Biochemist: The target is the N-terminal domain-containing IS111A/IS1328/IS1533 transposase protein from Campylobacteraceae, possibly just one domain of it: MDEILLKNSIILKKSQSVNLNELFKTRSYSCMLGVDLSSKNVIVFYRDAKSRFISKDALRLEEMSKVVIKQSGRVVKEKLFFYNSEICSKALNLLKQSGWKCFFVM

The starting binder is a nanobody, numbered sequentially along its chain: EVQLVESGGGLVQAGGSLRLSCVASGIDVSKDVMAWYRQPPGNERDWVATIVKTIIIYADSVKGRFTVSRDNAKNTLYLQMNSLEPEDTATYYCWDVNDDIWGQGTLVTVSS

Structure prediction before any mutation:
Amino acid sequence: MDEILLKNSIILKKSQSVNLNELFKTRSYSCMLGVDLSSKNVIVFYRDAKSRFISKDALRLEEMSKVVIKQSGRVVKEKLFFYNSEICSKALNLLKQSGWKCFFVM
Amino acid sequence: EVQLVESGGGLVQAGGSLRLSCVASGIDVSKDVMAWYRQPPGNERDWVATIVKTIIIYADSVKGRFTVSRDNAKNTLYLQMNSLEPEDTATYYCWDVNDDIWGQGTLVTVSS
């Protein structure tokens, strides 16, 4: 996660990993909450999966983020999504319309 | 096998109220991540609310007007919709997020 953030010029002053498996049955996602250099709260997801990311995956990502943000009690200003698969254009548009910044890695 | 059945939809005048039900089988609604979505005619599905354990989250457009609740004895999720507006017209779906199972939906029509 840290290497991916640095490669994309993202620096977090503070960060903590979030365990998604308590509520969401996933092994493909990593999640972090952090604070950037402008003191904004940031949530970061990394999907490590080979299957193409489609619209239903975008809905699931949104649900995970909503729950994590609510549990954190933070006012999150930035939502960052890193992926290493092909991504459906409709799914990418759904995320961008919902305020996600999306990064292909590899 | 997980099954979700929505009901309670119908025609209502603006300002009115409806209560939707989502009866579940094969899961425990009190422990799973459940959501309400709606699909307006000719549009994409829009998020309405999410419930998991004691956490309930509403879309800004429905906050203060809609309330999610559940009856654990009946394994049923409810959506109480008050102060309905014509833009609330949609087919309403419940979704089991982890199992990726949707109900068939119940139509709500709000007349002006």

Where does it sit?

Structural biologist: Against a helical face of the target running from Lys56 to Gln71, and a neighbouring stretch where helical Glu22 and Leu23 lead into a loop of Phe24, Lys25 and Thr26. Every structure and binding outcome here is computed, and none is measured. Each step is compared with the template, the best design so far.

Biochemist: Describe how the Asn98→Tyr variant, altered in CDR3, binds compared with the template.

Structural biologist: It is predicted to bind far more weakly. Asn98 hydrogen-bonds to the target's Arg60 and to the backbone of Leu23 and Lys25, and rests against Phe24. With tyrosine, no reliable pose emerges. The ring is probably too bulky where a small amide fits the loop.

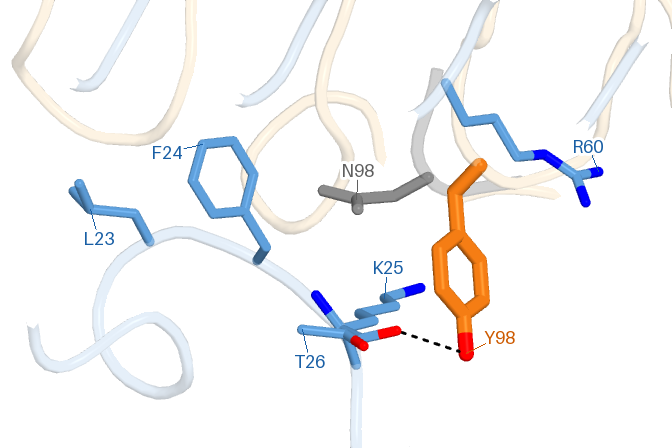
Asn98→Tyr near target Leu23, Phe24, Lys25 and Arg60, with the old side chain gray, the new one orange and target residues blue. Dashes in these pictures mark polar contacts in a single prediction; the text counts only contacts that most of the models share.

Biochemist: Does Lys53→Ser/Val97→Tyr, in CDR2 and CDR3, weaken binding?

Structural biologist: Yes, greatly, in the prediction. Tyr97 extends beyond valine's contact with target Glu63 to Phe24, Arg60 and Met64. But Ser53 only grazes target Leu23, where lysine packed, Asn98 loses part of its hold on the loop, and the binder's Lys63 nears the target's like-charged Lys70. Neither substitution can be blamed individually.

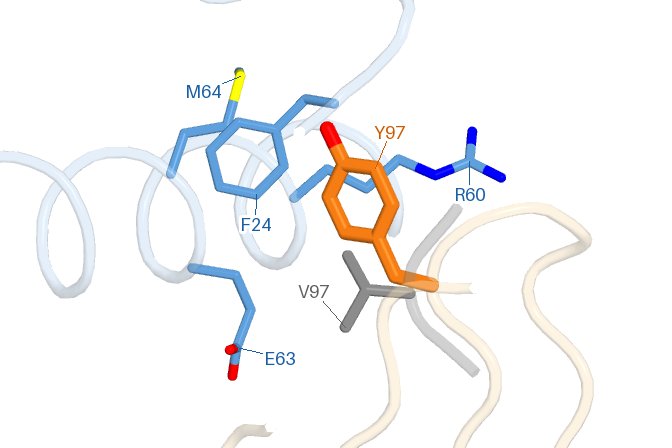
Val97→Tyr with target Phe24, Arg60, Glu63 and Met64.

Biochemist: How does Thr50→Lys, in CDR2, alter recognition of the target?

Structural biologist: Predicted recognition worsens sharply. Thr50 hydrogen-bonds to target Glu63, so lysine might seem to offer a salt bridge, yet the variant finds no convincing placement. I suspect the long side chain lacks room.

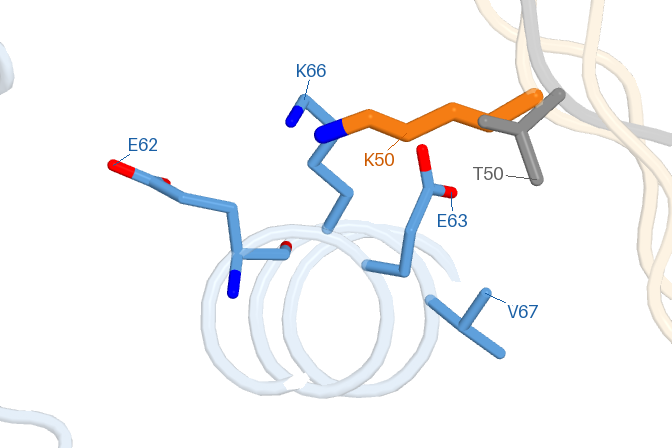
Thr50→Lys laid onto the template's pose, near target Glu63, Lys66 and Val67.

Biochemist: Would Val52→Pro/Ile57→Thr, both in CDR2, compromise the binder's hold?

Structural biologist: Yes, the modelled hold suffers badly, and the pose becomes uncertain. Val52 packs against target Leu23 and Val67, and Ile57 against Lys66, Val67 and Lys70. Proline may distort CDR2, while threonine offers less nonpolar surface; either could be responsible.

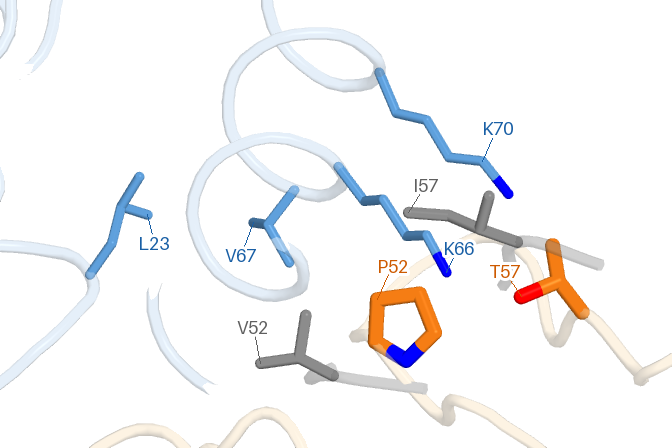
Val52→Pro/Ile57→Thr with target Leu23, Lys66, Val67 and Lys70.

Biochemist: Assess whether Trp95→Tyr/Asp99→Glu, in CDR3, damages binding.

Structural biologist: It does; predicted binding falls steeply, with no dependable pose. Trp95 lies on target Leu59 and Glu63, whereas Asp99 merely brushes Lys25. Shrinking the large ring is the likelier cause, though this pair cannot establish that.

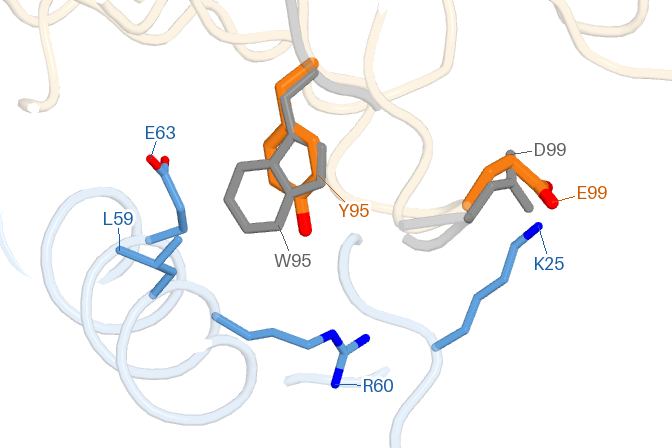
Trp95→Tyr/Asp99→Glu laid onto the template's pose, near target Lys25, Leu59, Arg60 and Glu63.

Biochemist: Would Thr50→Ile strengthen the grip?

Structural biologist: No, the computed grip is much weaker, and the binder has no settled position. Isoleucine keeps threonine's branched shape but is larger and lacks the hydroxyl that bonds to target Glu63. Together with the lysine result, this suggests the position prefers something small and polar.

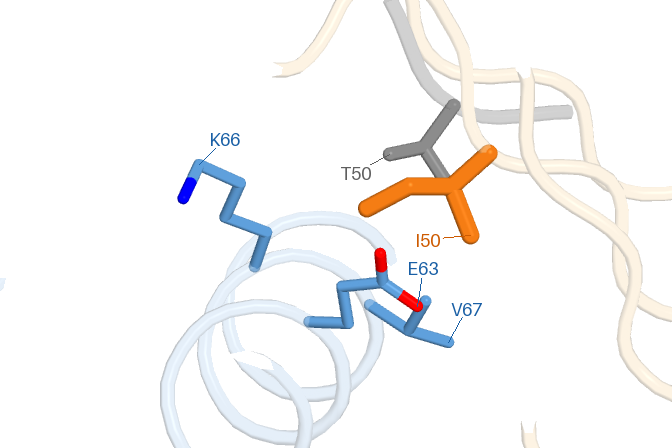
Thr50→Ile with target Glu63, Lys66 and Val67.

Biochemist: Describe how the Trp95→Leu variant binds relative to the template.

Structural biologist: Far more weakly, by prediction, and without a trustworthy pose. This time the tryptophan is replaced alone. Leucine is hydrophobic too, but presumably cannot cover target Leu59 and Glu63 as the broad, flat indole does.

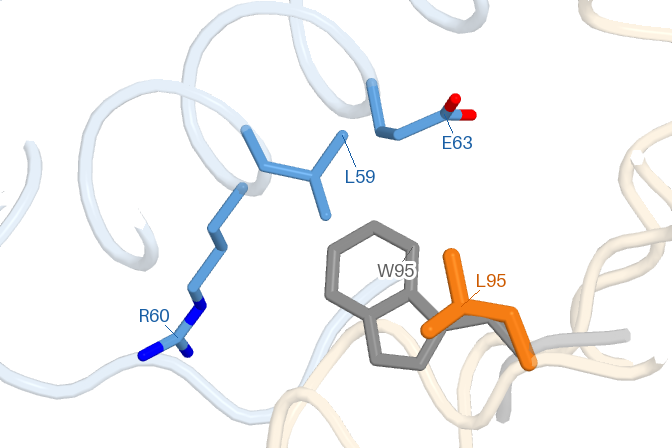
Trp95→Leu with target Leu59, Arg60 and Glu63.

Biochemist: Does Val33→Asn/Asn98→Asp, in CDR1 and CDR3, weaken binding?

Structural biologist: Yes, the predicted loss is large. Asn33 still touches target Phe24, as valine did, and the binder's Asp32 gains a salt bridge to target Lys25. However, Asp98 keeps only packing against Lys25, with asparagine's hydrogen bonds gone. Aspartate cannot donate to backbone carbonyls, which may matter, though a polar residue beside Phe24 could also cost something.

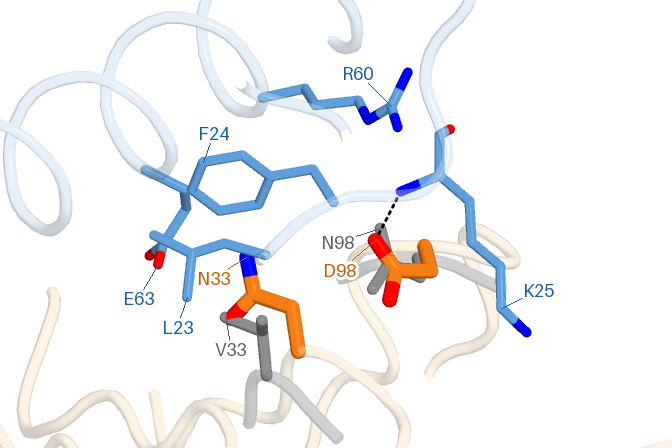
Val33→Asn/Asn98→Asp with target Leu23, Phe24, Lys25 and Arg60.

Biochemist: How does Asp100→Tyr, in CDR3, alter recognition?

Structural biologist: Recognition is predicted to improve. Aspartate's salt bridge to target Lys56 gives way to a ring that packs on Lys56 and Arg60 and hydrogen-bonds to Asp57. The binder's Trp95 and Val97 now touch Arg60 as well. Long basic side chains have nonpolar stems, and covering them apparently outweighs the lost charge pair. This becomes the template.

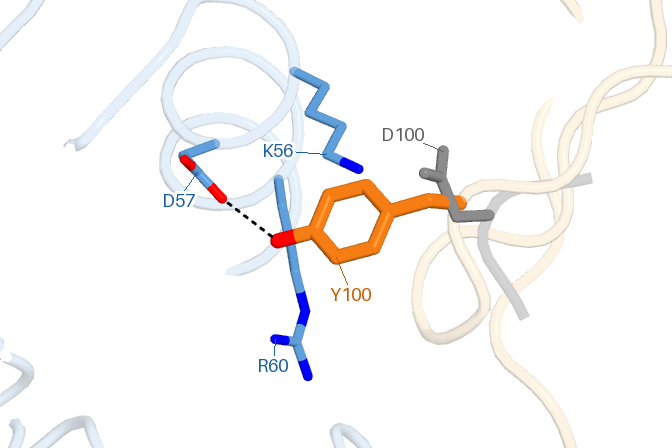
Asp100→Tyr with target Lys56, Asp57 and Arg60.

Biochemist: Would Val33→Leu/Val97→Trp compromise the hold?

Structural biologist: Unlikely; the modelled hold tightens, and both are carried forward. Valine at 97 touched target Arg60 and Glu63; tryptophan reaches Phe24, Arg60 and Met64 and hydrogen-bonds with Arg60. Leu33 keeps target Phe24 but lets go of Leu23. The binder's Lys53 gains a bond to the Glu22 backbone, while Asn98 gives up much of its contact. Trp97 plausibly bridges loop and helix, but it isn't tested alone, and the earlier pair containing Tyr97 fared poorly.

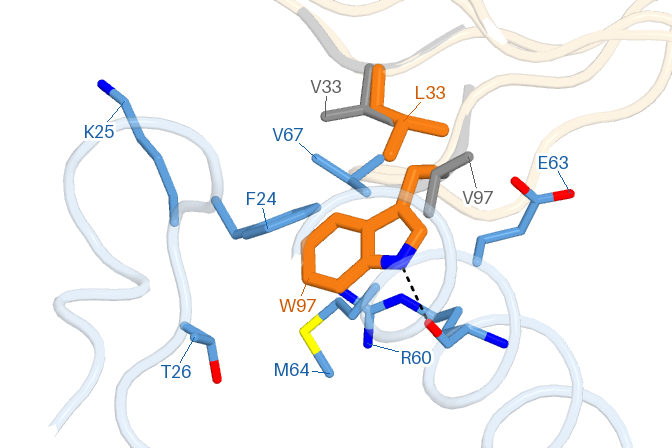
Val33→Leu/Val97→Trp with target Phe24, Arg60, Glu63 and Met64.

Biochemist: Assess whether Thr50→His/Val52→Met/Lys53→Phe/Trp95→Asn damages binding.

Structural biologist: It does, severely, in the prediction, leaving no credible pose. The original residues hydrogen-bond to target Glu63 and Glu22 and pack against Leu23, Val67, Leu59 and Arg60. Enlarging CDR2 side chains while removing the indole disturbs too much to single out a cause.

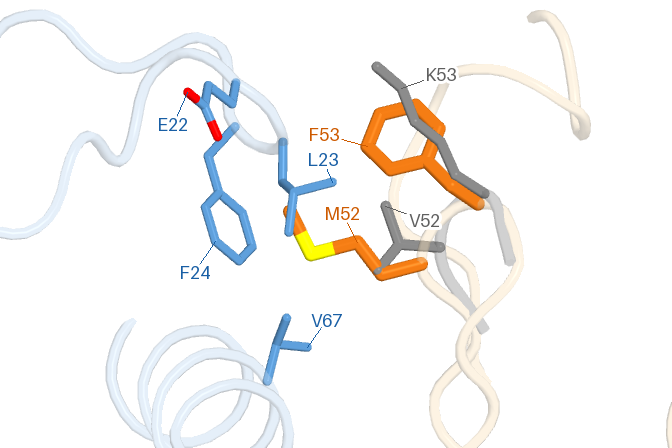
Val52→Met/Lys53→Phe laid onto the template's pose, near target Glu22, Leu23, Phe24 and Val67.

Biochemist: Would Tyr100→Asp strengthen the grip?

Structural biologist: No, the predicted grip weakens. Tyrosine in this template covers target Lys56, Leu59 and Arg60, while aspartate only touches Lys56, without a salt bridge. That supports the value of the ring's wider coverage, and Tyr100 stays.

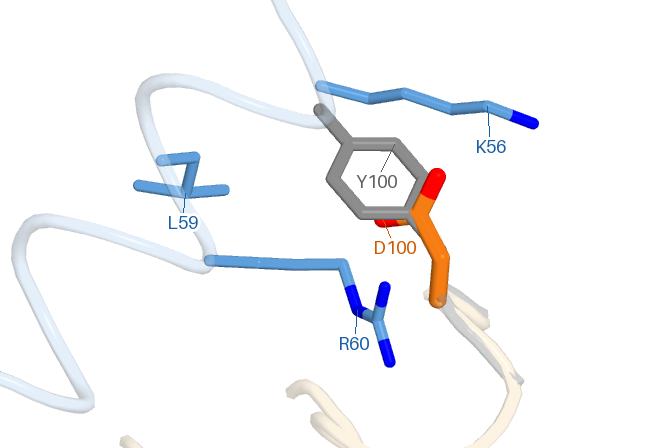
Tyr100→Asp with target Lys56, Leu59 and Arg60.

Biochemist: Describe how the Ile55→Leu/Tyr100→Asp variant binds compared with the template.

Structural biologist: It is expected to bind much more weakly. Asp100 does form a salt bridge with target Lys56 here, but again leaves Leu59 and Arg60. In CDR2, Ile55 packs on target Lys70 and Gln71, whereas leucine shifts to Val67 and Lys70. The drop exceeds that for Tyr100→Asp alone, so isoleucine's shape seems to matter.

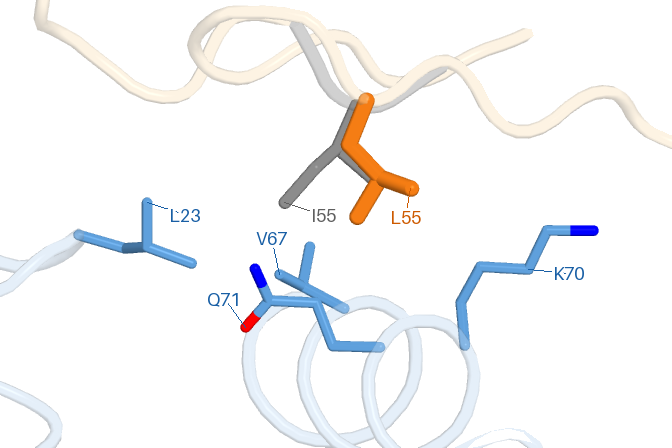
Ile55→Leu with target Leu23, Val67, Lys70 and Gln71.

Biochemist: Does Leu33→Phe/Ile56→Val/Trp95→Glu/Tyr100→Asp weaken binding?

Structural biologist: Yes, predicted binding drops heavily, and no pose is well supported. Leu33 touches target Phe24, and Ile56 hardly reaches Lys70. The other substitutions strip aromatic cover from target Leu59 and Arg60 and could put a carboxylate beside Glu63. Those look more harmful, but the effects are inseparable.

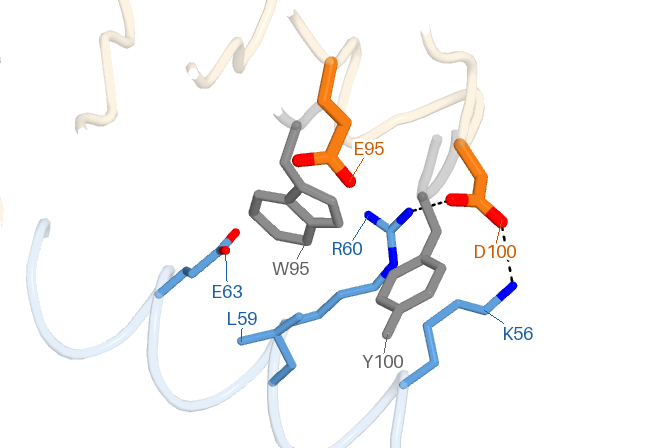
Trp95→Glu/Tyr100→Asp with target Lys56, Leu59, Arg60 and Glu63.

Biochemist: How does Trp95→Met alter recognition?

Structural biologist: Computed recognition is far worse. Methionine makes no lasting contact, where tryptophan covered target Leu59, Arg60 and Glu63. The binder's Trp97 picks up Leu59 and Glu63 but loses Phe24, and its framework Tyr37 loses Leu59. Trp95 therefore seems to position its neighbours too.

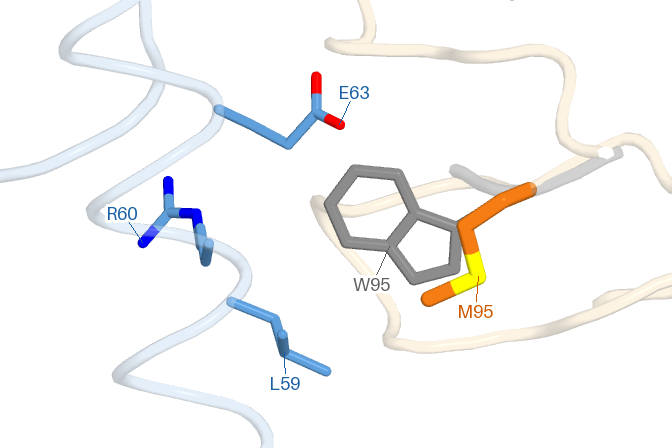
Trp95→Met with target Leu59, Arg60 and Glu63.

Biochemist: Would Ile57→Phe/Asn98→Phe compromise the hold?

Structural biologist: Yes, very considerably, according to the prediction. Phe57 meets the same target residues as isoleucine: Lys66, Val67 and Lys70. Phe98 packs on target Lys25 and bonds through its backbone to Arg60, both of which asparagine only skims in this template. These contacts don't explain the loss.

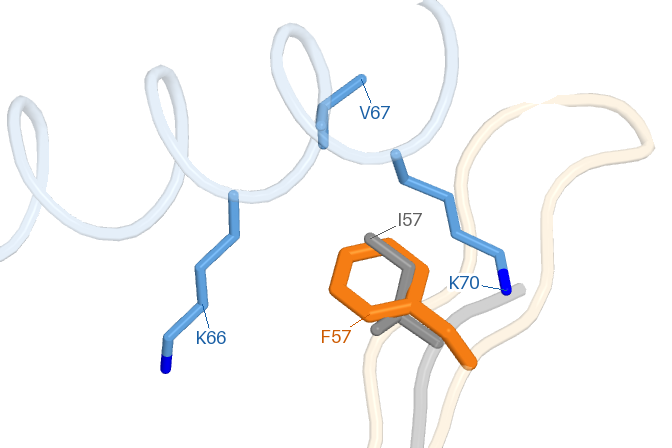
Ile57→Phe with target Lys66, Val67 and Lys70.

Biochemist: Assess whether Ile55→Phe damages binding.

Structural biologist: It does; modelled binding suffers. The ring keeps target Gln71 and reaches Leu23, but abandons Lys70. Leucine kept Lys70 and lost Gln71, so isoleucine may suit this spot because it touches both.

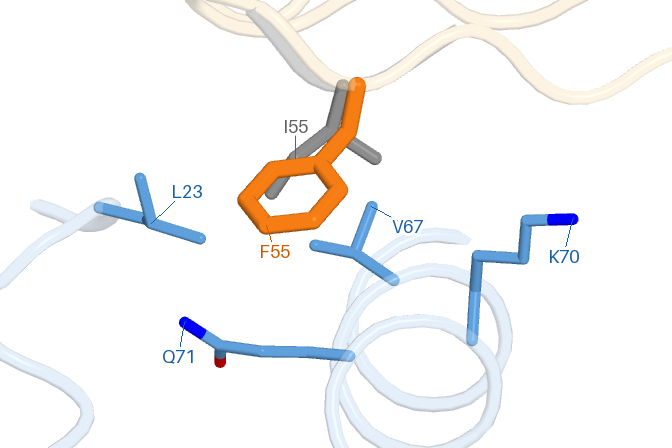
Ile55→Phe with target Leu23, Val67, Lys70 and Gln71.

Biochemist: Would Leu33→Pro/Ala35→Met/Thr50→Asp/Tyr100→Asp strengthen the grip?

Structural biologist: Yes, it is predicted to strengthen binding, and all are kept. In CDR1, Pro33 preserves the contact with target Phe24, and Met35 packs on Glu63, which alanine scarcely reached. Ile55 gains target Val67, and Asn98 bonds to the Lys25 backbone. Asp100 trades tyrosine's packing for a salt bridge with Lys56. Asp50 is small and polar, but it replaces a hydrogen bond to Glu63 with a nearby like charge. Since Tyr100→Asp alone was unfavourable, the gain presumably comes from the other substitutions or their combination, and the contacts only partly explain it.

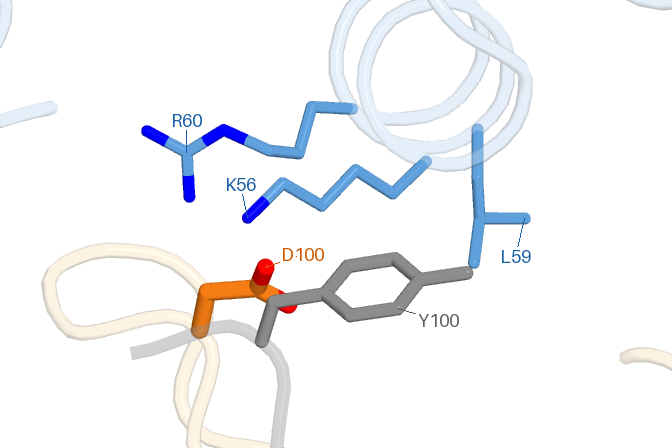
Tyr100→Asp with target Lys56, Leu59 and Arg60.

Biochemist: Which design is best overall?

Structural biologist: That last one, with a confidently modelled interface and far better predicted binding than the start. Its net changes are Val33→Pro/Ala35→Met/Thr50→Asp/Val97→Trp, giving: EVQLVESGGGLVQAGGSLRLSCVASGIDVSKDPMMWYRQPPGNERDWVADIVKTIIIYADSVKGRFTVSRDNAKNTLYLQMNSLEPEDTATYYCWDWNDDIWGQGTLVTVSS

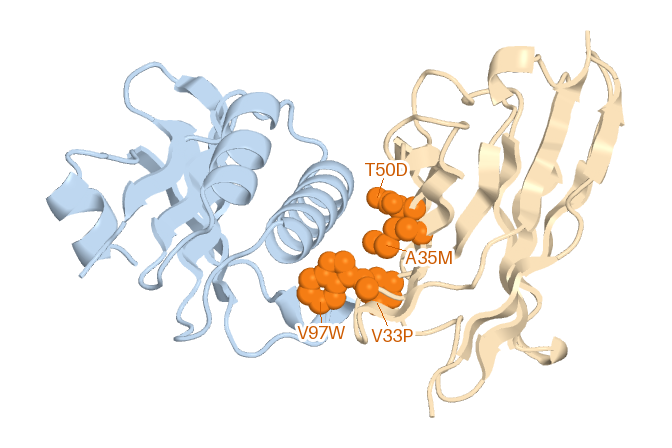
The whole final complex, with the target pale blue, the binder pale orange and side chains that differ from the start as orange spheres.

Biochemist: So what does this target want from a binder?

Structural biologist: The predictions favor broad aromatic cover of the helix. The binder's Trp95 lies across target Leu59, Arg60 and Glu63, and every design replacing it fares much worse. Trp97 spans target Phe24, Arg60 and Met64, while Met35 and framework Tyr37 meet Glu63.

In CDR2, they favor branched hydrophobic residues, Val52, Ile55 and Ile57, over target Leu23, Val67, Lys70 and Gln71, with Lys53 reaching the Glu22 backbone. Beside the target loop, the best design has compact, nonpolar Pro33 on Phe24 and the small amide of Asn98 at Lys25. At binder position 100, tyrosine beats aspartate in direct comparisons, although the best design has aspartate paired with Lys56.

Position 50 appears to need a small polar side chain, so avoid lysine or isoleucine there. The predictions also argue against shrinking Trp95, reshaping Ile55 and putting a ring at 98.